The target is an N-acetylmuramoyl-L-alanine amidase from Pseudomonadota.

Target sequence: SSVGIEIVNLGNSTGTWQPFTPGQIKMLIPLLRDIVQRNGVEPQNIVAHSDIAPQRKLDPGPLFPWHLLARQGLGRWYDEAVETAALAQLQTGPLPEASWFQQQLHRLGYDCPQDGQMTPATRRVIAAFQMHYRPSNYDGMPDAQTAAIMMAMK

Starting nanobody, numbered sequentially along the chain: QVQLQESGGGSVQPGGSLTLSCAASGYNITKNDTGWFRQAPGKENEGVAAIVLFTGSLTYADSVKGRFTISRDNAKDTVYLRMNSLKPEDTAIYYCASPSLDRRTLVIYIYWGQGTQVTVSS

All structures and outcomes here are computed predictions, and binding has not been measured.

## Trial 1: position 101

The binder's leucine 101, a CDR3 residue touching target Asn39, changes to tyrosine. The modelled interface improves, and the change is kept. Tyr101 also reaches target Val3 and Ile35, so the larger ring probably covers hydrophobic surface that leucine misses.

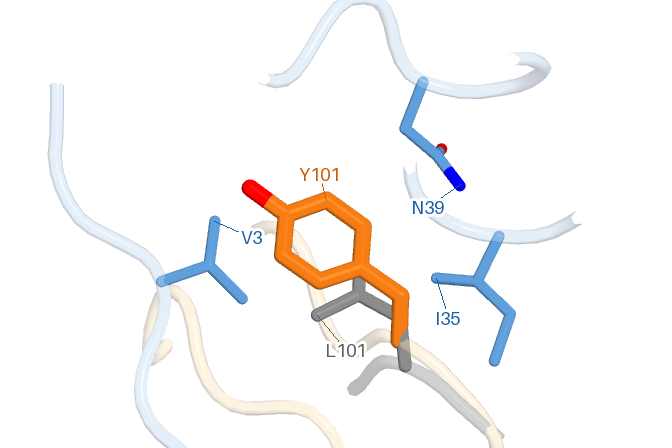
Leucine 101 (gray) to tyrosine (orange), with target Val3, Ile35 and Asn39 in blue. Each close-up shows one of several predicted models, with close polar atoms joined by dashes; the description keeps to bonds found in a majority of the models.

## Trial 2: positions 59 and 108

Threonine 59 in CDR2, beside target Met27, changes to tyrosine. Isoleucine 108 in CDR3, against target Val3, Leu32 and Ile35, changes to histidine. Together they are expected to reduce affinity greatly, and both are dropped. Tyr59 meets target Pro30, while His108 keeps its backbone hydrogen bonds but loses target Leu32. A polar ring may suit this greasy site poorly, though neither change is isolated.

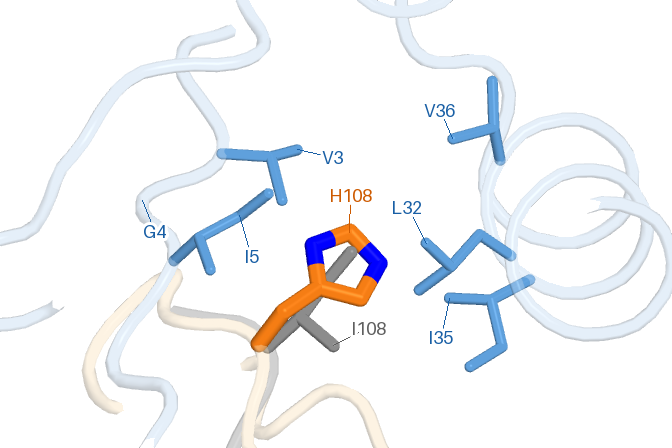
Isoleucine 108 to histidine, near target Val3, Ile5, Leu32 and Ile35.

## Trial 3: positions 33 and 52

Aspartate 33 in CDR1 changes to proline, and valine 52 in CDR2 to leucine. The aspartate touches target Leu31 and Asp34 and forms a salt bridge with Arg38; the valine touches target Pro30 and Asp34. The pair is expected to enhance affinity and carries forward. Pro33 loses the salt bridge but adds target Ile35, and Leu52 adds target Leu31. Better packing, less repulsion from target Asp34, or both could be responsible.

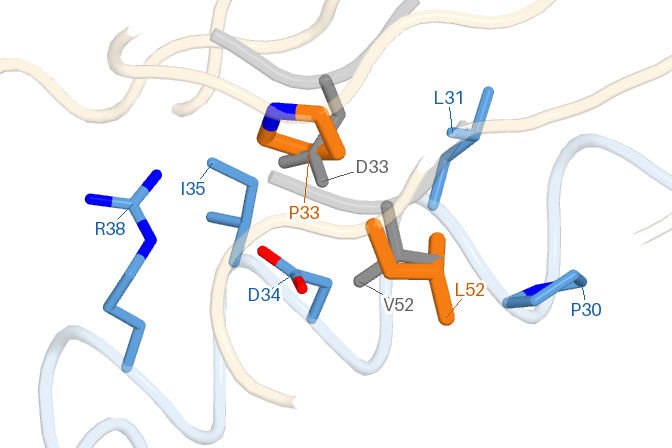
Aspartate 33 to proline and valine 52 to leucine, facing target Pro30, Leu31, Asp34, Ile35 and Arg38.

## Trial 4: position 108

Isoleucine 108, now against target Val3 and Ile35, changes to arginine. The modelled interface deteriorates sharply, so isoleucine stays. Arg108 retains the backbone bonds to target Gly4 and Glu6 but loses Ile35. The likely cost is placing a charge among hydrophobic side chains.

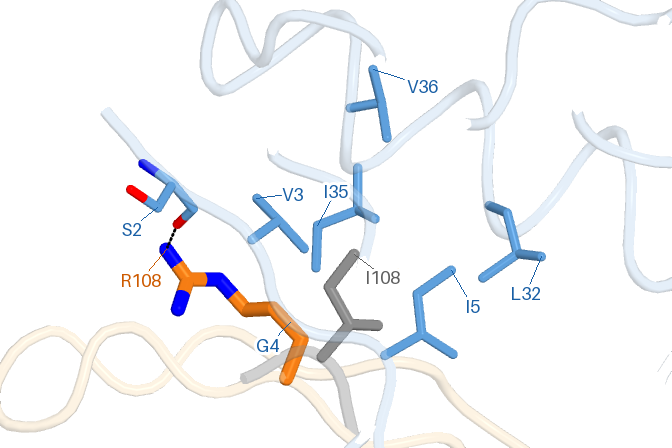
Isoleucine 108 to arginine, near target Val3, Gly4 and Ile35.

## Trial 5: positions 52 and 107

Leucine 52, on target Pro30, Leu31 and Asp34, changes to proline. Valine 107 in CDR3, on target Gly4 and His49, changes to threonine. This is expected to reduce affinity, and neither is kept. Thr107 hydrogen bonds to target His49, but Pro52 reaches only target Asp34. Lost packing may outweigh the new bond.

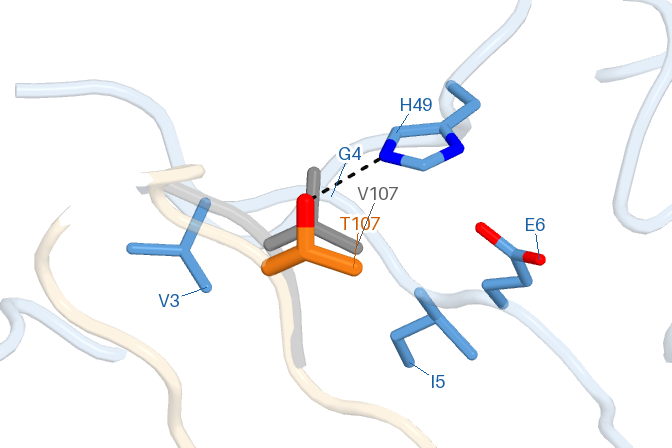
Valine 107 to threonine, beside target Gly4, Glu6 and His49.

## Trial 6: positions 33 and 103

Proline 33, touching target Leu31, Asp34 and Ile35, changes to valine. Arginine 103 in CDR3, hydrogen bonded to target Asn39, changes to glycine. The modelled interface deteriorates badly, and both are discarded. Val33 loses target Asp34, Gly103 makes no lasting contact, and the binder shifts on the target. Either removing proline or adding glycine could loosen a loop.

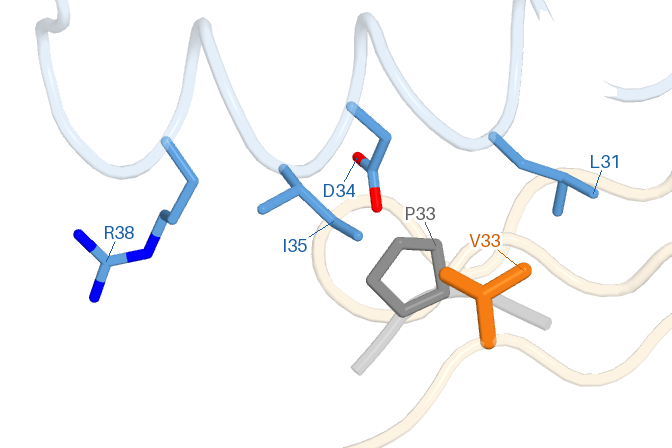
Proline 33 to valine, with target Leu31, Asp34, Ile35 and Arg38.

## Trial 7: positions 52 and 99

Leucine 52, on target Pro30, Leu31 and Asp34, changes to alanine. Proline 99 in CDR3, on target Leu31 and Ile35, changes to leucine. The modelled interface is essentially unchanged, so the best design so far stands. Leu99 adds target Leu32, whereas Ala52 keeps only target Asp34. A gain and a loss may be cancelling.

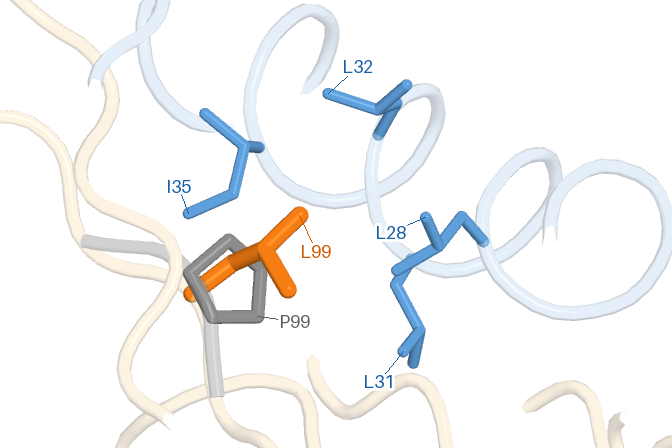
Proline 99 to leucine, with target Leu28, Leu31, Leu32 and Ile35.

## Trial 8: positions 110 and 111

In CDR3, isoleucine 110 changes to valine and tyrosine 111 to glycine. The isoleucine contacts target Ile7 and Leu32, the tyrosine target Val8. The changes are expected to reduce affinity and are dropped. Val110 keeps its backbone bonds but loses target Leu32, and Gly111 only grazes target Val8. The smaller residues probably bury too little surface.

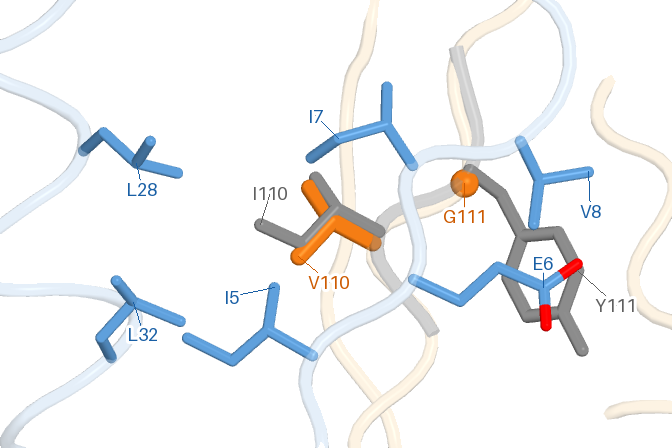
Isoleucine 110 to valine and tyrosine 111 to glycine, near target Ile7, Val8 and Leu32.

## Trial 9: positions 99 and 106

Proline 99, on target Leu31 and Ile35, again changes to leucine. Leucine 106 in CDR3, whose backbone bonds to target Gly4, changes to arginine. The modelled interface improves, making this the best design so far. Leu99 adds target Leu32, while Arg106 keeps the backbone bond and gains hydrogen bonds to target Ser1 and the backbone of Ser2. Both plausibly help, but neither is tested alone.

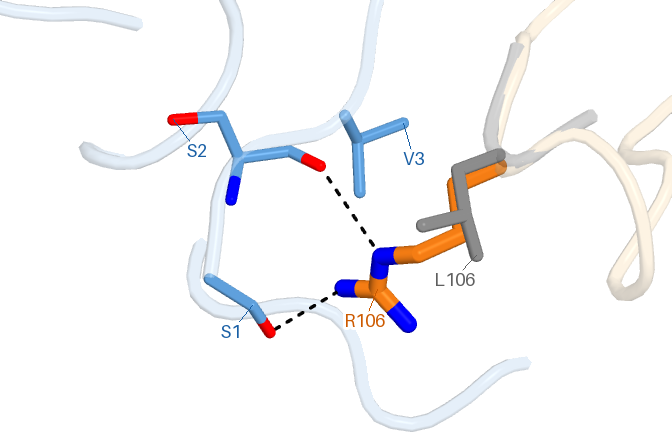
Leucine 106 to arginine, beside target Ser1, Ser2 and Val3.

## Trial 10: position 110

Isoleucine 110, which lies against target Ile5 and Ile7 and bonds to the backbone of Glu6 and Val8, changes to histidine. A large reduction in affinity is expected, so isoleucine remains. His110 loses target Ile5 and the bond to Val8. The polar ring seems to disturb both packing and strand pairing.

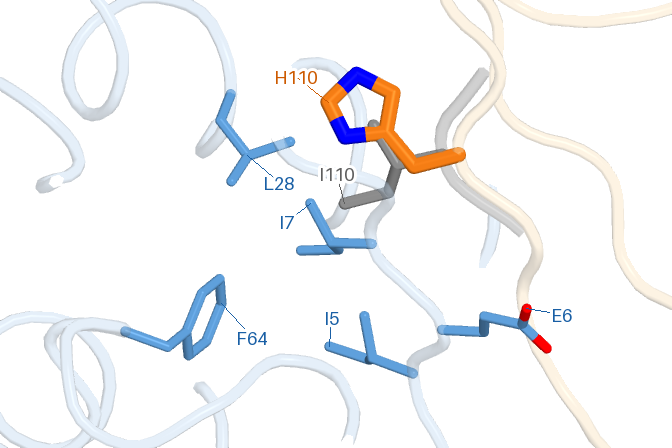
Isoleucine 110 to histidine, near target Ile5, Glu6 and Ile7.

## Trial 11: position 109

Tyrosine 109 in CDR3, resting on target Glu6, changes to tryptophan. The modelled interface deteriorates, and tyrosine is retained. Trp109 still touches target Glu6 and adds Val8, so the contacts do not explain the result.

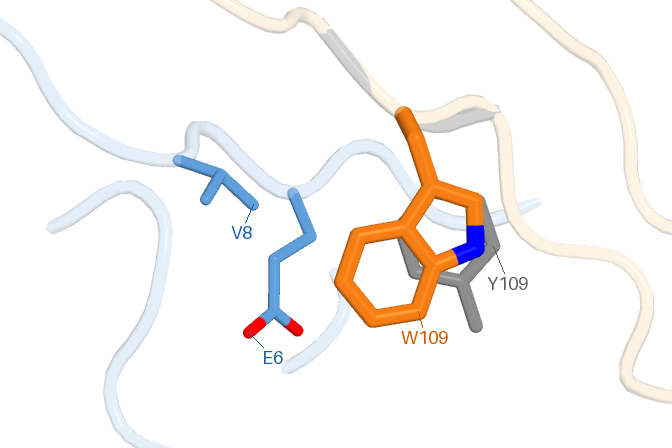
Tyrosine 109 to tryptophan, with target Glu6 and Val8.

## Trial 12: positions 50 and 107

Alanine 50 in CDR2, against target Met27 and Leu31, changes to glycine. Valine 107, against target His49, changes to aspartate. The pair is expected to reduce affinity and is set aside. Gly50 hardly reaches its former partners, and Asp107 sits near target Glu6. Lost packing and repulsion between the acids are both plausible causes.

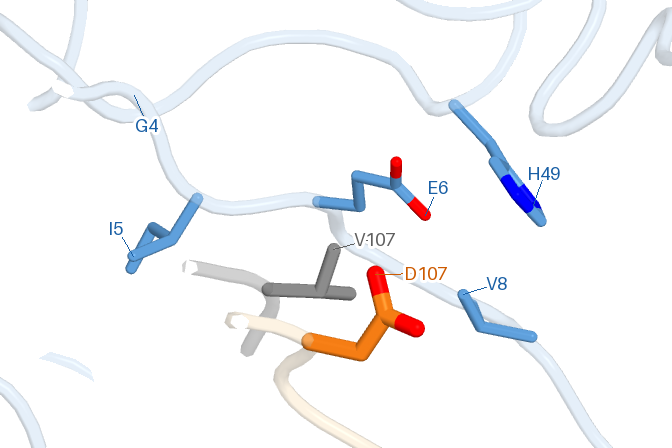
Valine 107 to aspartate, near target Glu6 and His49.

## Trial 13: positions 108 and 111

Isoleucine 108, on target Val3 and Ile35, changes to glutamine, and tyrosine 111, on target Val8, to threonine. The modelled interface deteriorates severely, so neither carries forward. Gln108 loses target Val3, and Thr111 has no stable partner. This fits a need for isoleucine at 108, although losing the tyrosine may contribute.

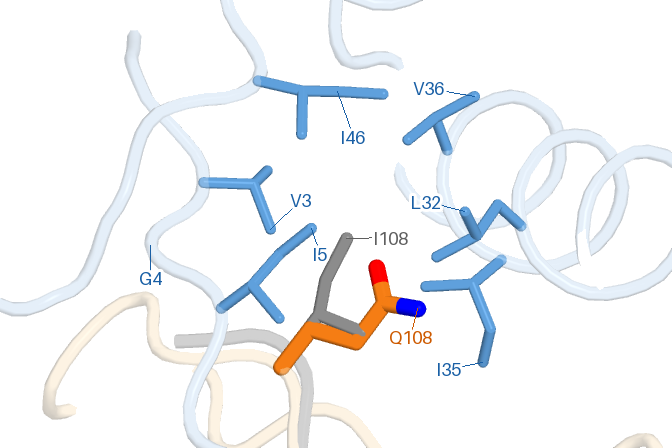
Isoleucine 108 to glutamine, among target Val3, Ile5, Leu32 and Ile35.

## Trial 14: positions 53 and 101

Leucine 53 in CDR2, which touches target Arg38 and bonds through its backbone to Asp34, changes to glutamate. Tyrosine 101, on target Val3, Ile35, Asn39 and Val41, changes to methionine. Predicted affinity stays about level, and neither is adopted. Met101 keeps the same partners. Glu53 forms a salt bridge with target Arg38, perhaps offset by repulsion from Asp34.

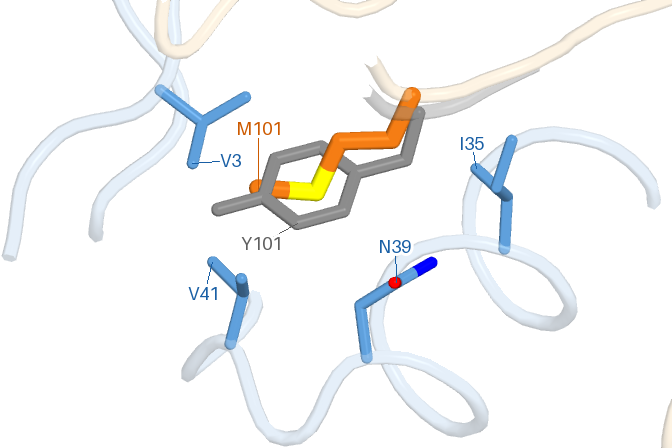
Tyrosine 101 to methionine, with target Val3, Ile35, Asn39 and Val41.

## Trial 15: positions 35 and 108

Glycine 35 in CDR1, just brushing target Leu31, changes to leucine. Isoleucine 108, on target Val3 and Ile35, also changes to leucine. The combination is expected to reduce affinity steeply and is rejected. The binder's Leu35 contacts target Met27 and Leu31, but the binder moves: Leu108 pairs with target Glu6 and Val8 instead of Gly4 and Glu6. Extra bulk at 35 or different branching at 108 may push the strand out of register.

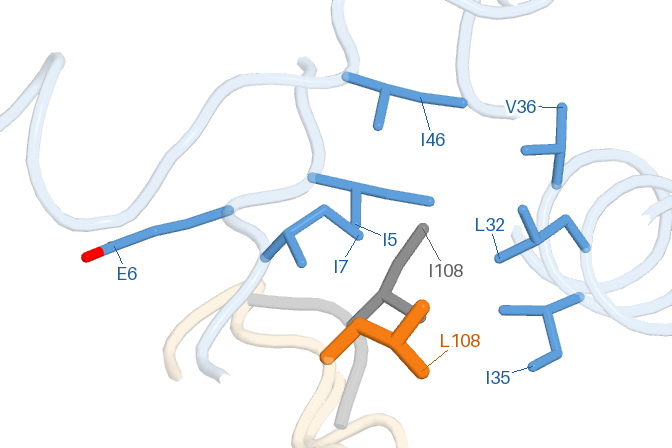
Isoleucine 108 to leucine, near target Ile5, Glu6, Ile7 and Ile35.

## The resulting design

The overall best combines the changes from trials 1, 3 and 9, and its modelled interface is greatly improved over the start.

Final sequence: QVQLQESGGGSVQPGGSLTLSCAASGYNITKNPTGWFRQAPGKENEGVAAILLFTGSLTYADSVKGRFTISRDNAKDTVYLRMNSLKPEDTAIYYCASLSYDRRTRVIYIYWGQGTQVTVSS

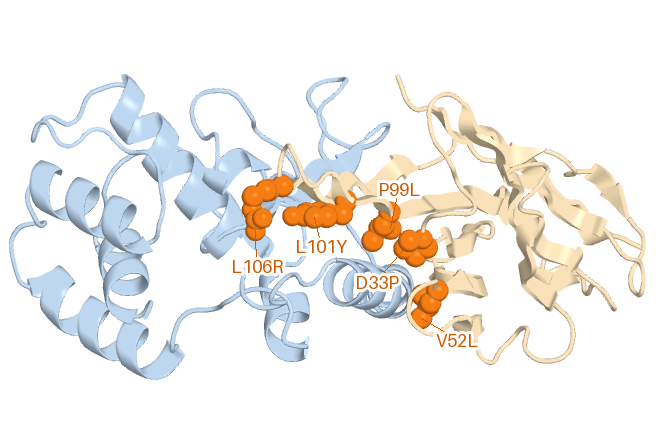
The final complex, with the target pale blue, the binder pale orange and the changed side chains as orange spheres.

The predictions favor a CDR3 strand whose residues 106, 108, 110 and 112 pair with the backbone of target Gly4, Glu6 and Val8. Isoleucine is preferred at 108 and 110, tyrosine at 109, and probably valine at 107 and tyrosine at 111. Arginine at 106 can reach the target's N-terminal serines.

Along the target helix from Met27 to Asn39, they favor mostly hydrophobic binder residues: Pro33, framework Phe37, Ala50, Leu52, Leu99 and a long side chain such as tyrosine at 101. They argue most clearly against polar or charged residues at 108 and histidine at 110. With less certainty, since those changes come in pairs, they also disfavor an acid at 107, bulk at 35, and glycine in place of a contacting side chain.